The target is a DUF4222 domain-containing protein from Pantoea, or possibly one domain of it: MITVTECQFLDNGERRIYTLTDSSTVVECPRFPGRTRFRFYDSRNRAIYDRSSCTAMKKGVEQFKKMRGIRS

The starting binder is an antibody Fv, made of heavy-chain and light-chain variable domains: VH: QVQLQESGPGLVKPSETLSLTCTVSGGSISGYFWSWIRQPPGKGLEWIGYINTRGVTDYNPSLKSRVTISVDTAKNQFSLNLNSVTAADTAVYYCARSSGLLGSREGLLGNGDVWGQGTPVTVSS VL: DIVMTQSPLSLPVTPGEPASMSCRSSQSLEDYGVGPELDWYLQKPGQSPQLLIYLIAFRASGVSDRFSGSGSGTNFTLKISRVEAEDVGVYYCMQDLLNIFTFGPGTKVDIK

Co-folded model of the target and the binder:
Amino acid sequence: MITVTECQFLDNGERRIYTLTDSSTVVECPRFPGRTRFRFYDSRNRAIYDRSSCTAMKKGVEQFKKMRGIRS
Amino acid sequence: QVQLQESGPGLVKPSETLSLTCTVSGGSISGYFWSWIRQPPGKGLEWIGYINTRGVTDYNPSLKSRVTISVDTAKNQFSLNLNSVTAADTAVYYCARSSGLLGSREGLLGNGDVWGQGTPVTVSS
Amino acid sequence: DIVMTQSPLSLPVTPGEPASMSCRSSQSLEDYGVGPELDWYLQKPGQSPQLLIYLIAFRASGVSDRFSGSGSGTNFTLKISRVEAEDVGVYYCMQDLLNIFTFGPGTKVDIK
């Protein structure tokens, strides 16, 4: 189960950094539309493009945002 | 505070191996990606590759067959070997700390991007 | 194979005036379901390159708010709201796609 352990909001929420339980990270830039909003990095900070990994990480972020009342 | 300095021979004969070392001072080599970039005289920048201290590497596909980047954490150094050089490999070679784009927390707060001053290398007989 | 292009290749400017330059990628990161990773670098005469803008639009530490970046898909723009003499140099865009970094050919900015 991959979930958010740490969240950092920068630039008035325009850059949001989510650290996950496996030490991977998701960077969200809400000003960018659709798929361009998210960037995904593994625990070694290398960019991830694998669909199933990115979907799991994004799902973890979306669940965290719902639980904390964080708007899109 | 963090400084990078390239070192190595300025003249290399064709077909030989170009070997450069970048020494990192004022900070730890761990936790970052470290890159080599080159610039032929009067031309643009070309990324060669990167490494981190866990041995993760990616190389420019046009150079991949000839390039090896390595790290020595005990010496706080990383190195470039470029095999079988030709005149086309004549350039200024830079070492740099890559940040920002790789999702590191440091890069997102202060980007942490740092470059050496560059070292000219001429490939000539 | 990813090709980065920049326009114009040479940009003469007058201090105090705005300036704009563009970068185009032959391939979009949107095709991989993620946001583009696009940086801008400035290389002043006789100096090493320095990061100006990362993630399309975010200024690096210490970079003047005169610089702004924008763009999406394959088209990206760097703007200088008021050019100063110290802005002279070559501006490179760089894209990270599949962990491969590709620089554009550069836009040379000269002050007249």

The site mixes arginines with aromatic side chains. The heavy chain meets a target loop at Arg44, Asn45 and Arg46. The light chain lies along target residues 35 to 41, gathers around target Tyr49 and reaches across to target Arg15 and Phe32. Numbering is sequential along each chain.

All structures and binding effects here are computed predictions, with no measurements behind them. Each variant is compared with its parent, the best design so far.

## Four replacements around target Arg46

What happens with glutamate in place of heavy-chain Tyr50, lysine in place of heavy-chain Leu102, and tryptophan and threonine in place of light-chain Leu98 and Asn99? Tyr50 grazes target Arg46, and Leu102 has no lasting contact. Leu98 rests against target Tyr49 and hydrogen-bonds to it through the backbone, while Asn99 touches target Arg46 and bonds to the backbone of target Ala47.

The variant is predicted to bind far worse. It has no reliable pose, and the loss cannot be assigned to any one replacement.

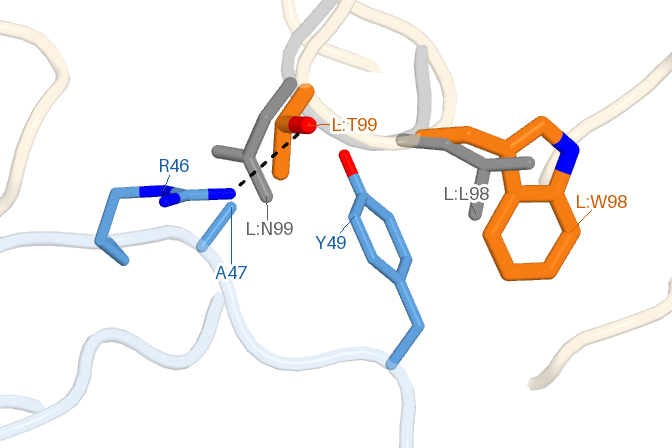
Threonine and tryptophan in place of light-chain Asn99 and Leu98, with old side chains gray, new ones orange, and target Arg46, Ala47 and Tyr49 blue. Here and below, any dashes link polar atoms that lie close in one sampled model; some don't hold up in repeat predictions, and the text doesn't count them.

## A glycine-proline swap and two isoleucines

What about proline in place of light-chain Gly35, glycine in place of light-chain Pro36, and isoleucine in place of both heavy-chain Leu108 and light-chain Leu98? Gly35 bonds backbone to backbone with target Arg35 and Phe38, and Pro36 contacts target Thr36 and Arg39. Leu98 holds target Tyr49, while Leu108 has no regular partner.

Predicted binding is worse, with no dependable pose. Moving a proline may reshape the first light-chain loop, though the isoleucines could also contribute.

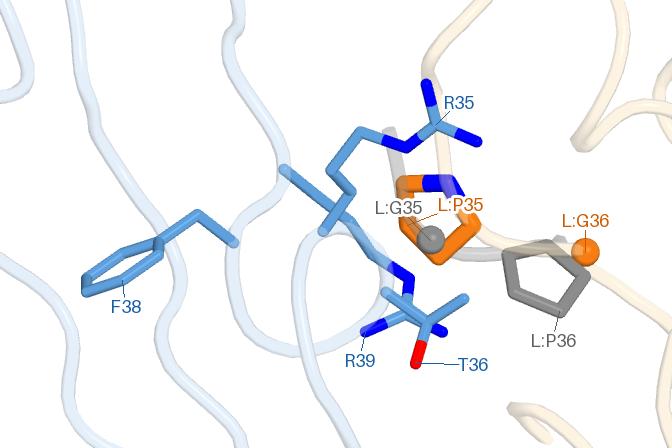
Proline and glycine in place of light-chain Gly35 and Pro36, with target Arg35, Thr36, Phe38 and Arg39.

## Tryptophan at light-chain 99

How does tryptophan fare in place of light-chain Asn99, the partner of target Arg46 and Ala47?

This variant is predicted to bind far worse, and its placement is uncertain. The bulky ring probably cannot reproduce the small amide's hydrogen bond to the target backbone.

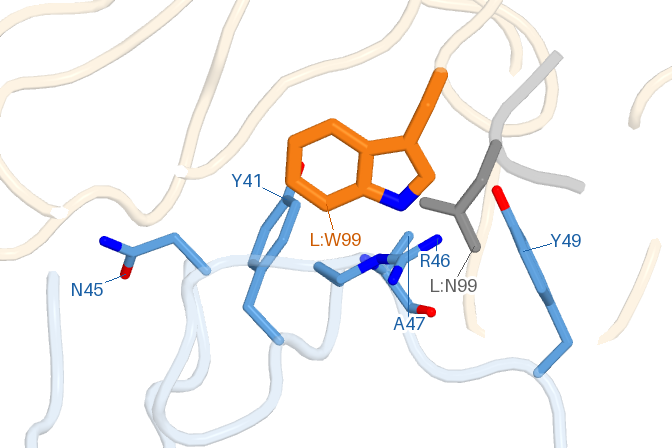
Tryptophan in place of light-chain Asn99, with target Tyr41, Asn45, Arg46, Ala47 and Tyr49.

## Tyrosine at heavy-chain 105

What does tyrosine do in place of heavy-chain Arg105, a third-loop residue with no consistent target contact?

Predicted binding is about the same, so the parent stays. The ring settles against target Arg15 and Val27, and the pose shifts. Light-chain Glu30 gains a salt bridge to target Arg35, but light-chain Gly35 loses its bond to target Phe38, among other exchanges that may cancel out.

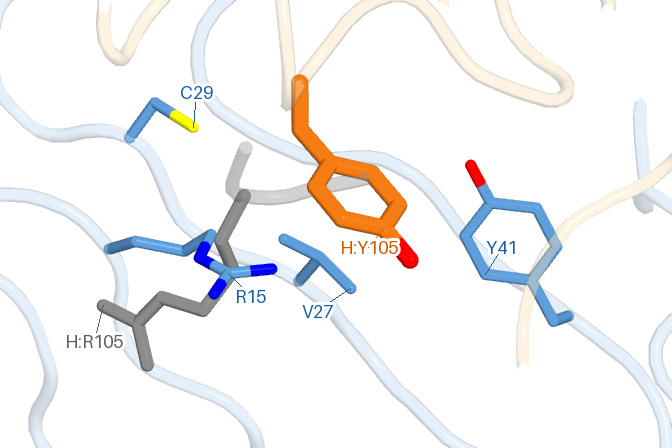
Tyrosine in place of heavy-chain Arg105, with the old binder laid onto the new pose, near target Arg15 and Val27.

## Alanine at heavy-chain 50

What follows from alanine in place of heavy-chain Tyr50, which only brushes target Arg46?

The variant is predicted to bind about as well and is not kept. Alanine makes no lasting contact, while heavy-chain Asn52 gains a bond to the backbone of target Arg44. The ring appears dispensable.

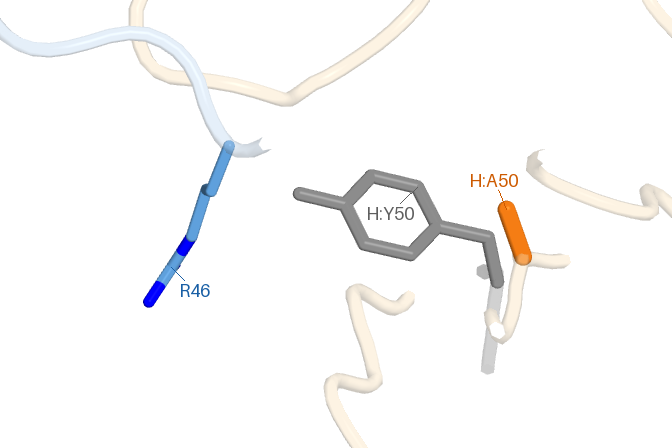
Alanine in place of heavy-chain Tyr50, with target Arg46.

## Glutamine at light-chain 98

Does binding change with glutamine in place of light-chain Leu98, which lies against target Tyr49 and bonds to it through the backbone?

The prediction hardly moves, and leucine stays. Glutamine keeps both contacts, suggesting that a polar side chain of similar size can serve here.

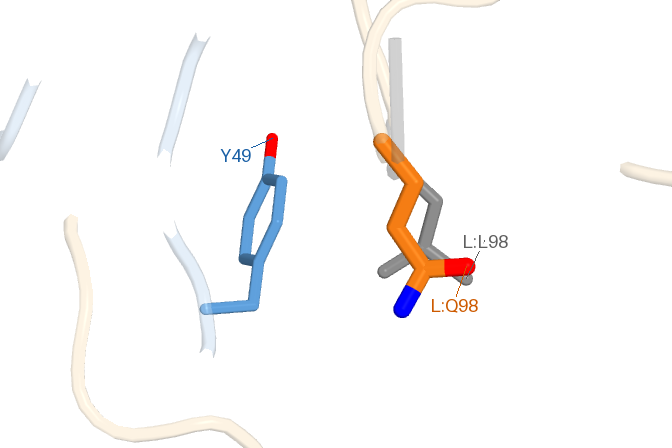
Glutamine in place of light-chain Leu98, with target Tyr49.

## Hydrophobic replacements in both third loops

What comes of phenylalanine and leucine in place of heavy-chain Leu102 and Arg105, with phenylalanine and isoleucine in place of light-chain Leu97 and Phe101? Leu97 skims target Tyr49, and the others have no persistent contact.

The combination is predicted to bind worse. No trustworthy pose emerges, and the old contacts do not explain the loss.

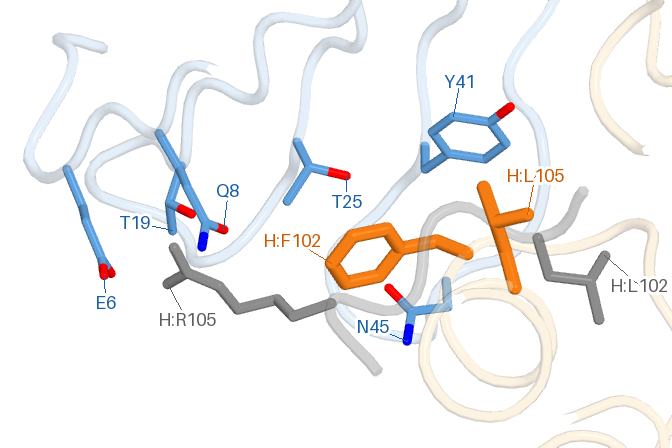
Leucine and phenylalanine in place of heavy-chain Arg105 and Leu102, laid onto the parent's pose, near target Gln8, Tyr41 and Asn45.

## Aspartate at heavy-chain 54

What is the effect of reversing a charge, with aspartate in place of heavy-chain Arg54, which makes a backbone hydrogen bond to target Arg44?

Predicted binding is essentially unchanged, and the parent stands. Aspartate only grazes target Arg44, so a nearby opposite charge does not guarantee a salt bridge.

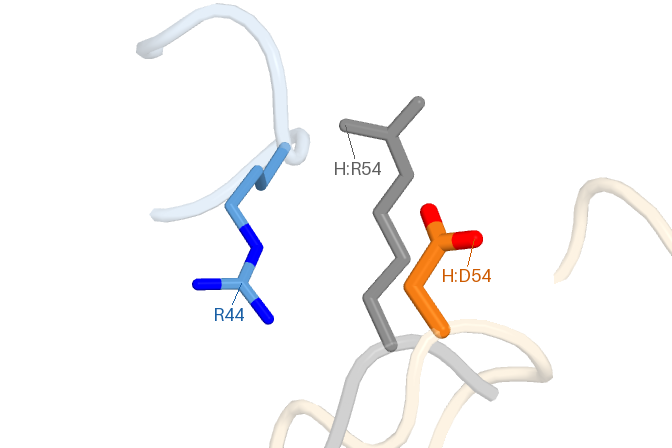
Aspartate in place of heavy-chain Arg54, with target Arg44.

## Proline at light-chain 35

What does proline alone do in place of light-chain Gly35, whose backbone pairs with target Arg35 and Phe38?

It is predicted to bind worse, without a settled pose. Proline lacks a backbone amide hydrogen and restricts the loop's shape, and either feature could disrupt that pairing.

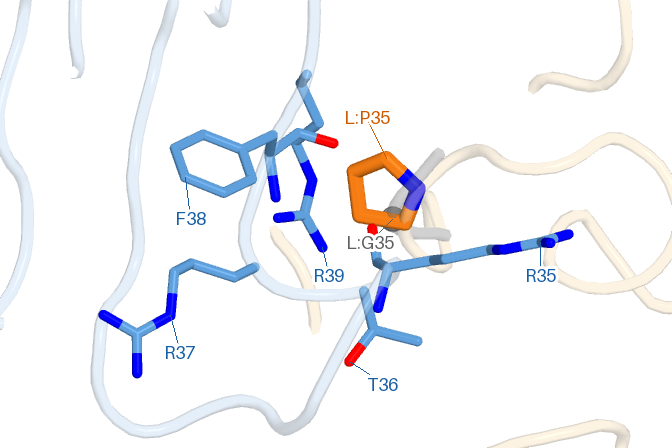
Proline in place of light-chain Gly35, laid onto the parent's pose, with target residues Arg35 through Arg39.

## Isoleucine at light-chain 101

What does isoleucine alone do in place of light-chain Phe101, a third-loop residue with no regular target partner?

It is predicted to bind far better and becomes the parent. Isoleucine has no regular partner either. Elsewhere, heavy-chain Asn52 bonds to the backbone of target Arg44, and light-chain Leu97 takes over from light-chain Leu29 against target Tyr49. Light-chain Glu37 loses its bond to target Tyr41, and light-chain Asn99 stops packing against target Ala47 but keeps its hydrogen bond.

The benefit is presumably indirect, perhaps because the smaller side chain lets the loops settle differently. Its three companions apparently masked it in the earlier combination.

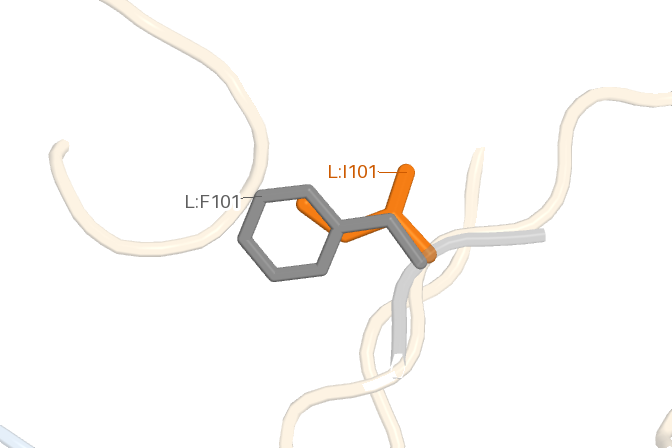
Isoleucine in place of light-chain Phe101, with no target residue near enough to draw.

## Glycine at light-chain 99

How about glycine in place of light-chain Asn99, which still touches target Arg46 and bonds to target Ala47?

Binding is predicted to be far worse, with no reliable pose. Since both removing and enlarging this side chain are costly, asparagine's particular size and hydrogen bond probably matter.

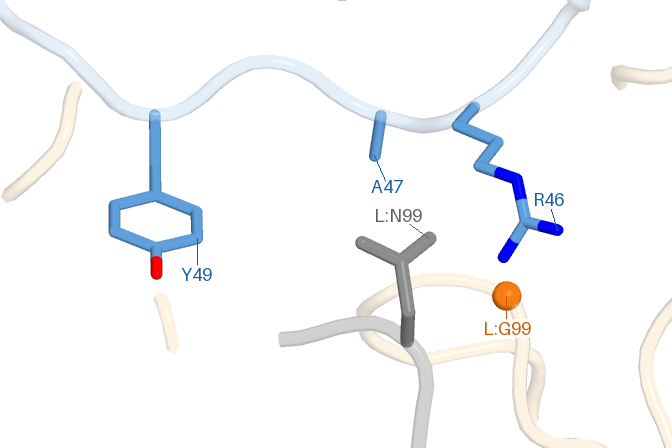
Glycine in place of light-chain Asn99, with target Arg46, Ala47 and Tyr49.

## A leucine in each chain

What happens with leucine in place of both heavy-chain Arg105 and light-chain Gly35? In this parent, Arg105 hydrogen-bonds to target Asn45, and Gly35 pairs with the backbone of target Phe38.

The variant is predicted to bind better, and both replacements carry forward. Light-chain Leu35 keeps the pairing, adds a backbone bond to target Arg39 and nestles against target Cys29, Phe32 and Thr36. Heavy-chain Leu105 only brushes target Gln8. Target Arg39 also gains a salt bridge with light-chain Asp96, while losing its bond to light-chain Pro36 and its packing with light-chain Leu55.

Unlike proline, leucine can cover this partly hydrophobic patch while retaining its backbone hydrogen. That is a plausible reason for the gain, although neither replacement is tested alone.

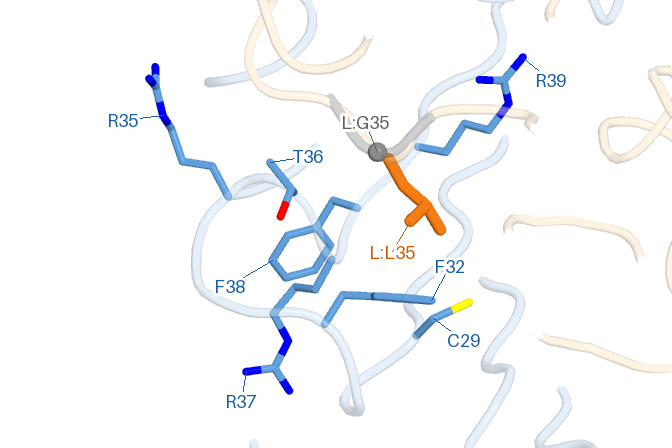
Leucine in place of light-chain Gly35, with target Cys29, Phe32, Thr36, Phe38 and Arg39.

## Tyrosine at light-chain 55

How does tyrosine fare in place of light-chain Leu55, a second-loop residue lightly touching target Cys29, Phe32 and Arg39?

The result is predicted to bind worse. Tyrosine leans on target Arg39 and hydrogen-bonds to target Tyr41, so the contacts alone do not account for the decline.

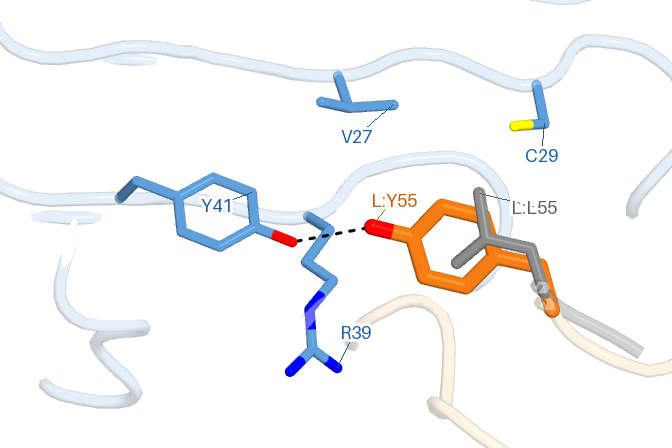
Tyrosine in place of light-chain Leu55, with target Val27, Cys29, Arg39 and Tyr41.

## Phenylalanine at heavy-chain 102

What changes with phenylalanine in place of heavy-chain Leu102, which just reaches target Tyr41?

Predicted binding stays level, and the parent is retained. The ring finds no stable contact. Heavy-chain Leu108 picks up target Tyr41 while light-chain Phe58 loses target Phe32, possibly an even trade.

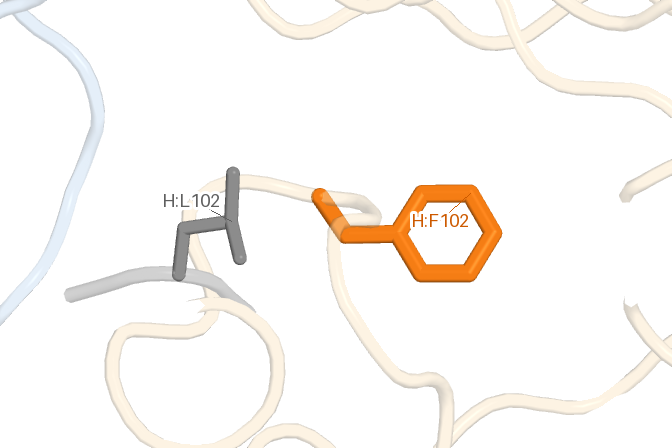
Phenylalanine in place of heavy-chain Leu102, with the old binder laid onto the new pose and no target residue in range.

## Light-chain 97 and 100

What about arginine in place of light-chain Leu97 and leucine in place of light-chain Ile100? Leu97 sits against target Tyr49, while Ile100 has no lasting contact.

This pair is predicted to bind far worse. Arginine only skims target Tyr49. Lost packing may contribute, but so may an indirect effect of the new leucine.

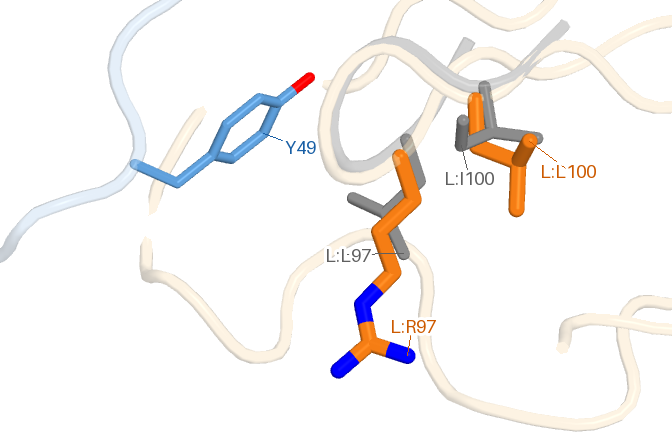
Arginine and leucine in place of light-chain Leu97 and Ile100, with target Tyr49.

## Light-chain 96 and 97, heavy-chain 57 and 102

What follows from threonine and arginine in place of light-chain Asp96 and Leu97, with isoleucine and phenylalanine in place of heavy-chain Thr57 and Leu102? Asp96 has a salt bridge to target Arg39 and a backbone bond to target Tyr49, which Leu97 also touches. Leu102 grazes target Tyr41, and Thr57 has no regular partner.

The variant is predicted to bind better and becomes the parent. Light-chain Thr96 keeps the backbone bond without the salt bridge, and light-chain Val34 gains contact with target Arg39. The new arginine only brushes target Tyr49, and neither heavy-chain replacement makes a lasting contact.

These contacts do not explain the gain. Phenylalanine was neutral alone, and arginine appeared in the preceding unfavorable pair, so the effects may depend on context.

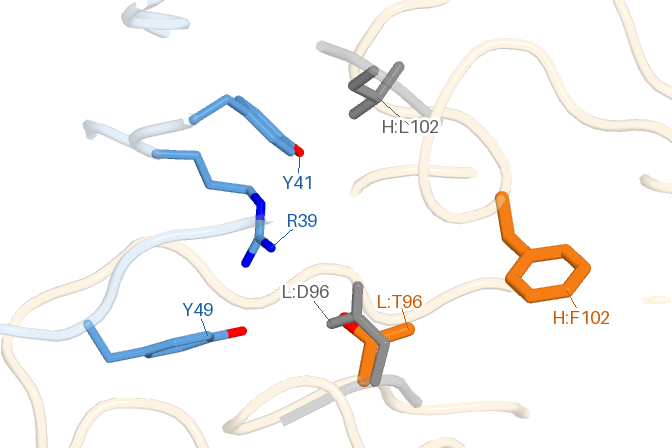
Threonine in place of light-chain Asp96 and phenylalanine in place of heavy-chain Leu102, with target Arg39, Tyr41 and Tyr49.

## Heavy-chain 55 and 58, light-chain 31 and 96

What comes of serine and asparagine in place of heavy-chain Gly55 and Asp58, with glutamate and arginine in place of light-chain Asp31 and Thr96? Gly55 and Thr96 make backbone bonds to target Arg44 and Tyr49, respectively. Asp58 forms a salt bridge with target Arg46, and Asp31 just reaches target Arg51.

Predicted binding is far worse, and the pose is unresolved. Removing an acid and adding an arginine may be costly against this positively charged surface, but no single cause is isolated.

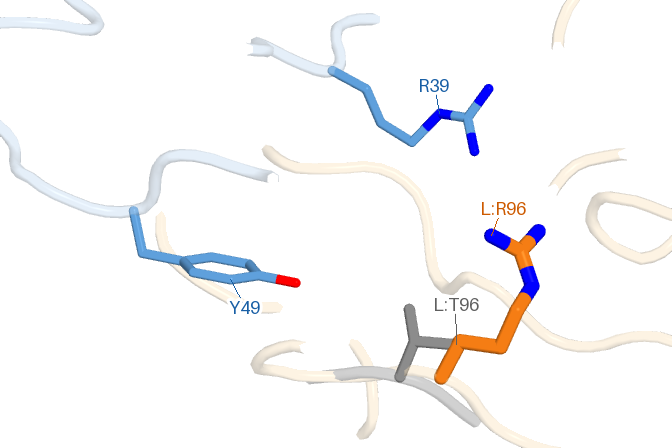
Arginine in place of light-chain Thr96, with target Arg39 and Tyr49.

## What this target wants

The best design overall is predicted to bind far better than the start, with a confidently modelled interface: VH: QVQLQESGPGLVKPSETLSLTCTVSGGSISGYFWSWIRQPPGKGLEWIGYINTRGVIDYNPSLKSRVTISVDTAKNQFSLNLNSVTAADTAVYYCARSSGLFGSLEGLLGNGDVWGQGTPVTVSS VL: DIVMTQSPLSLPVTPGEPASMSCRSSQSLEDYGVLPELDWYLQKPGQSPQLLIYLIAFRASGVSDRFSGSGSGTNFTLKISRVEAEDVGVYYCMQTRLNIITFGPGTKVDIK

It carries heavy-chain Ile57, Phe102 and Leu105, and light-chain Leu35, Thr96, Arg97 and Ile101.

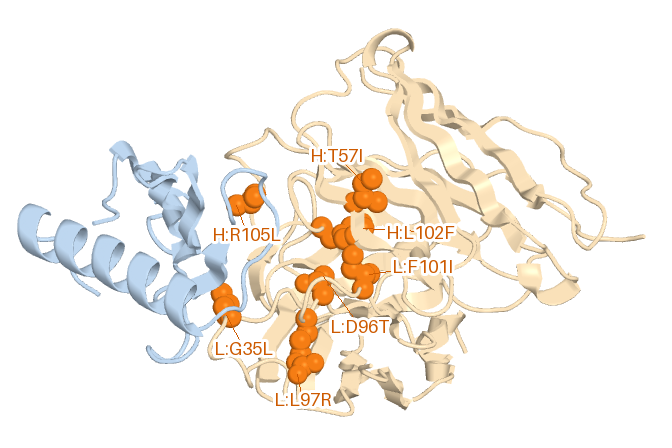
The final complex, with the target pale blue, the binder pale orange and the replaced side chains as orange spheres.

The predictions favor backbone hydrogen bonds flanked by hydrophobic packing. Light-chain 35 suits a residue such as leucine that can pair with target Phe38 while covering target Cys29 and Phe32. Light-chain 99 favors asparagine, bonded to target Ala47. Light-chain Tyr32, Val34 and Leu98 surround target Tyr49, with glutamine tolerated at 98, while the rings of light-chain Tyr54 and Phe58 meet target Arg15. Away from direct contact, light-chain 101 strongly favors isoleucine over phenylalanine.

On the heavy chain, Asn52, Arg54, Gly55 and Val56 hold target Arg44, and the acidic Asp58 pairs with target Arg46, a salt bridge that looks worth keeping though it is never tested alone.

The predictions argue against proline at light-chain 35, tryptophan or glycine at light-chain 99, and tyrosine at light-chain 55. More tentatively, they discourage making the binder more positive where it faces the target's arginines.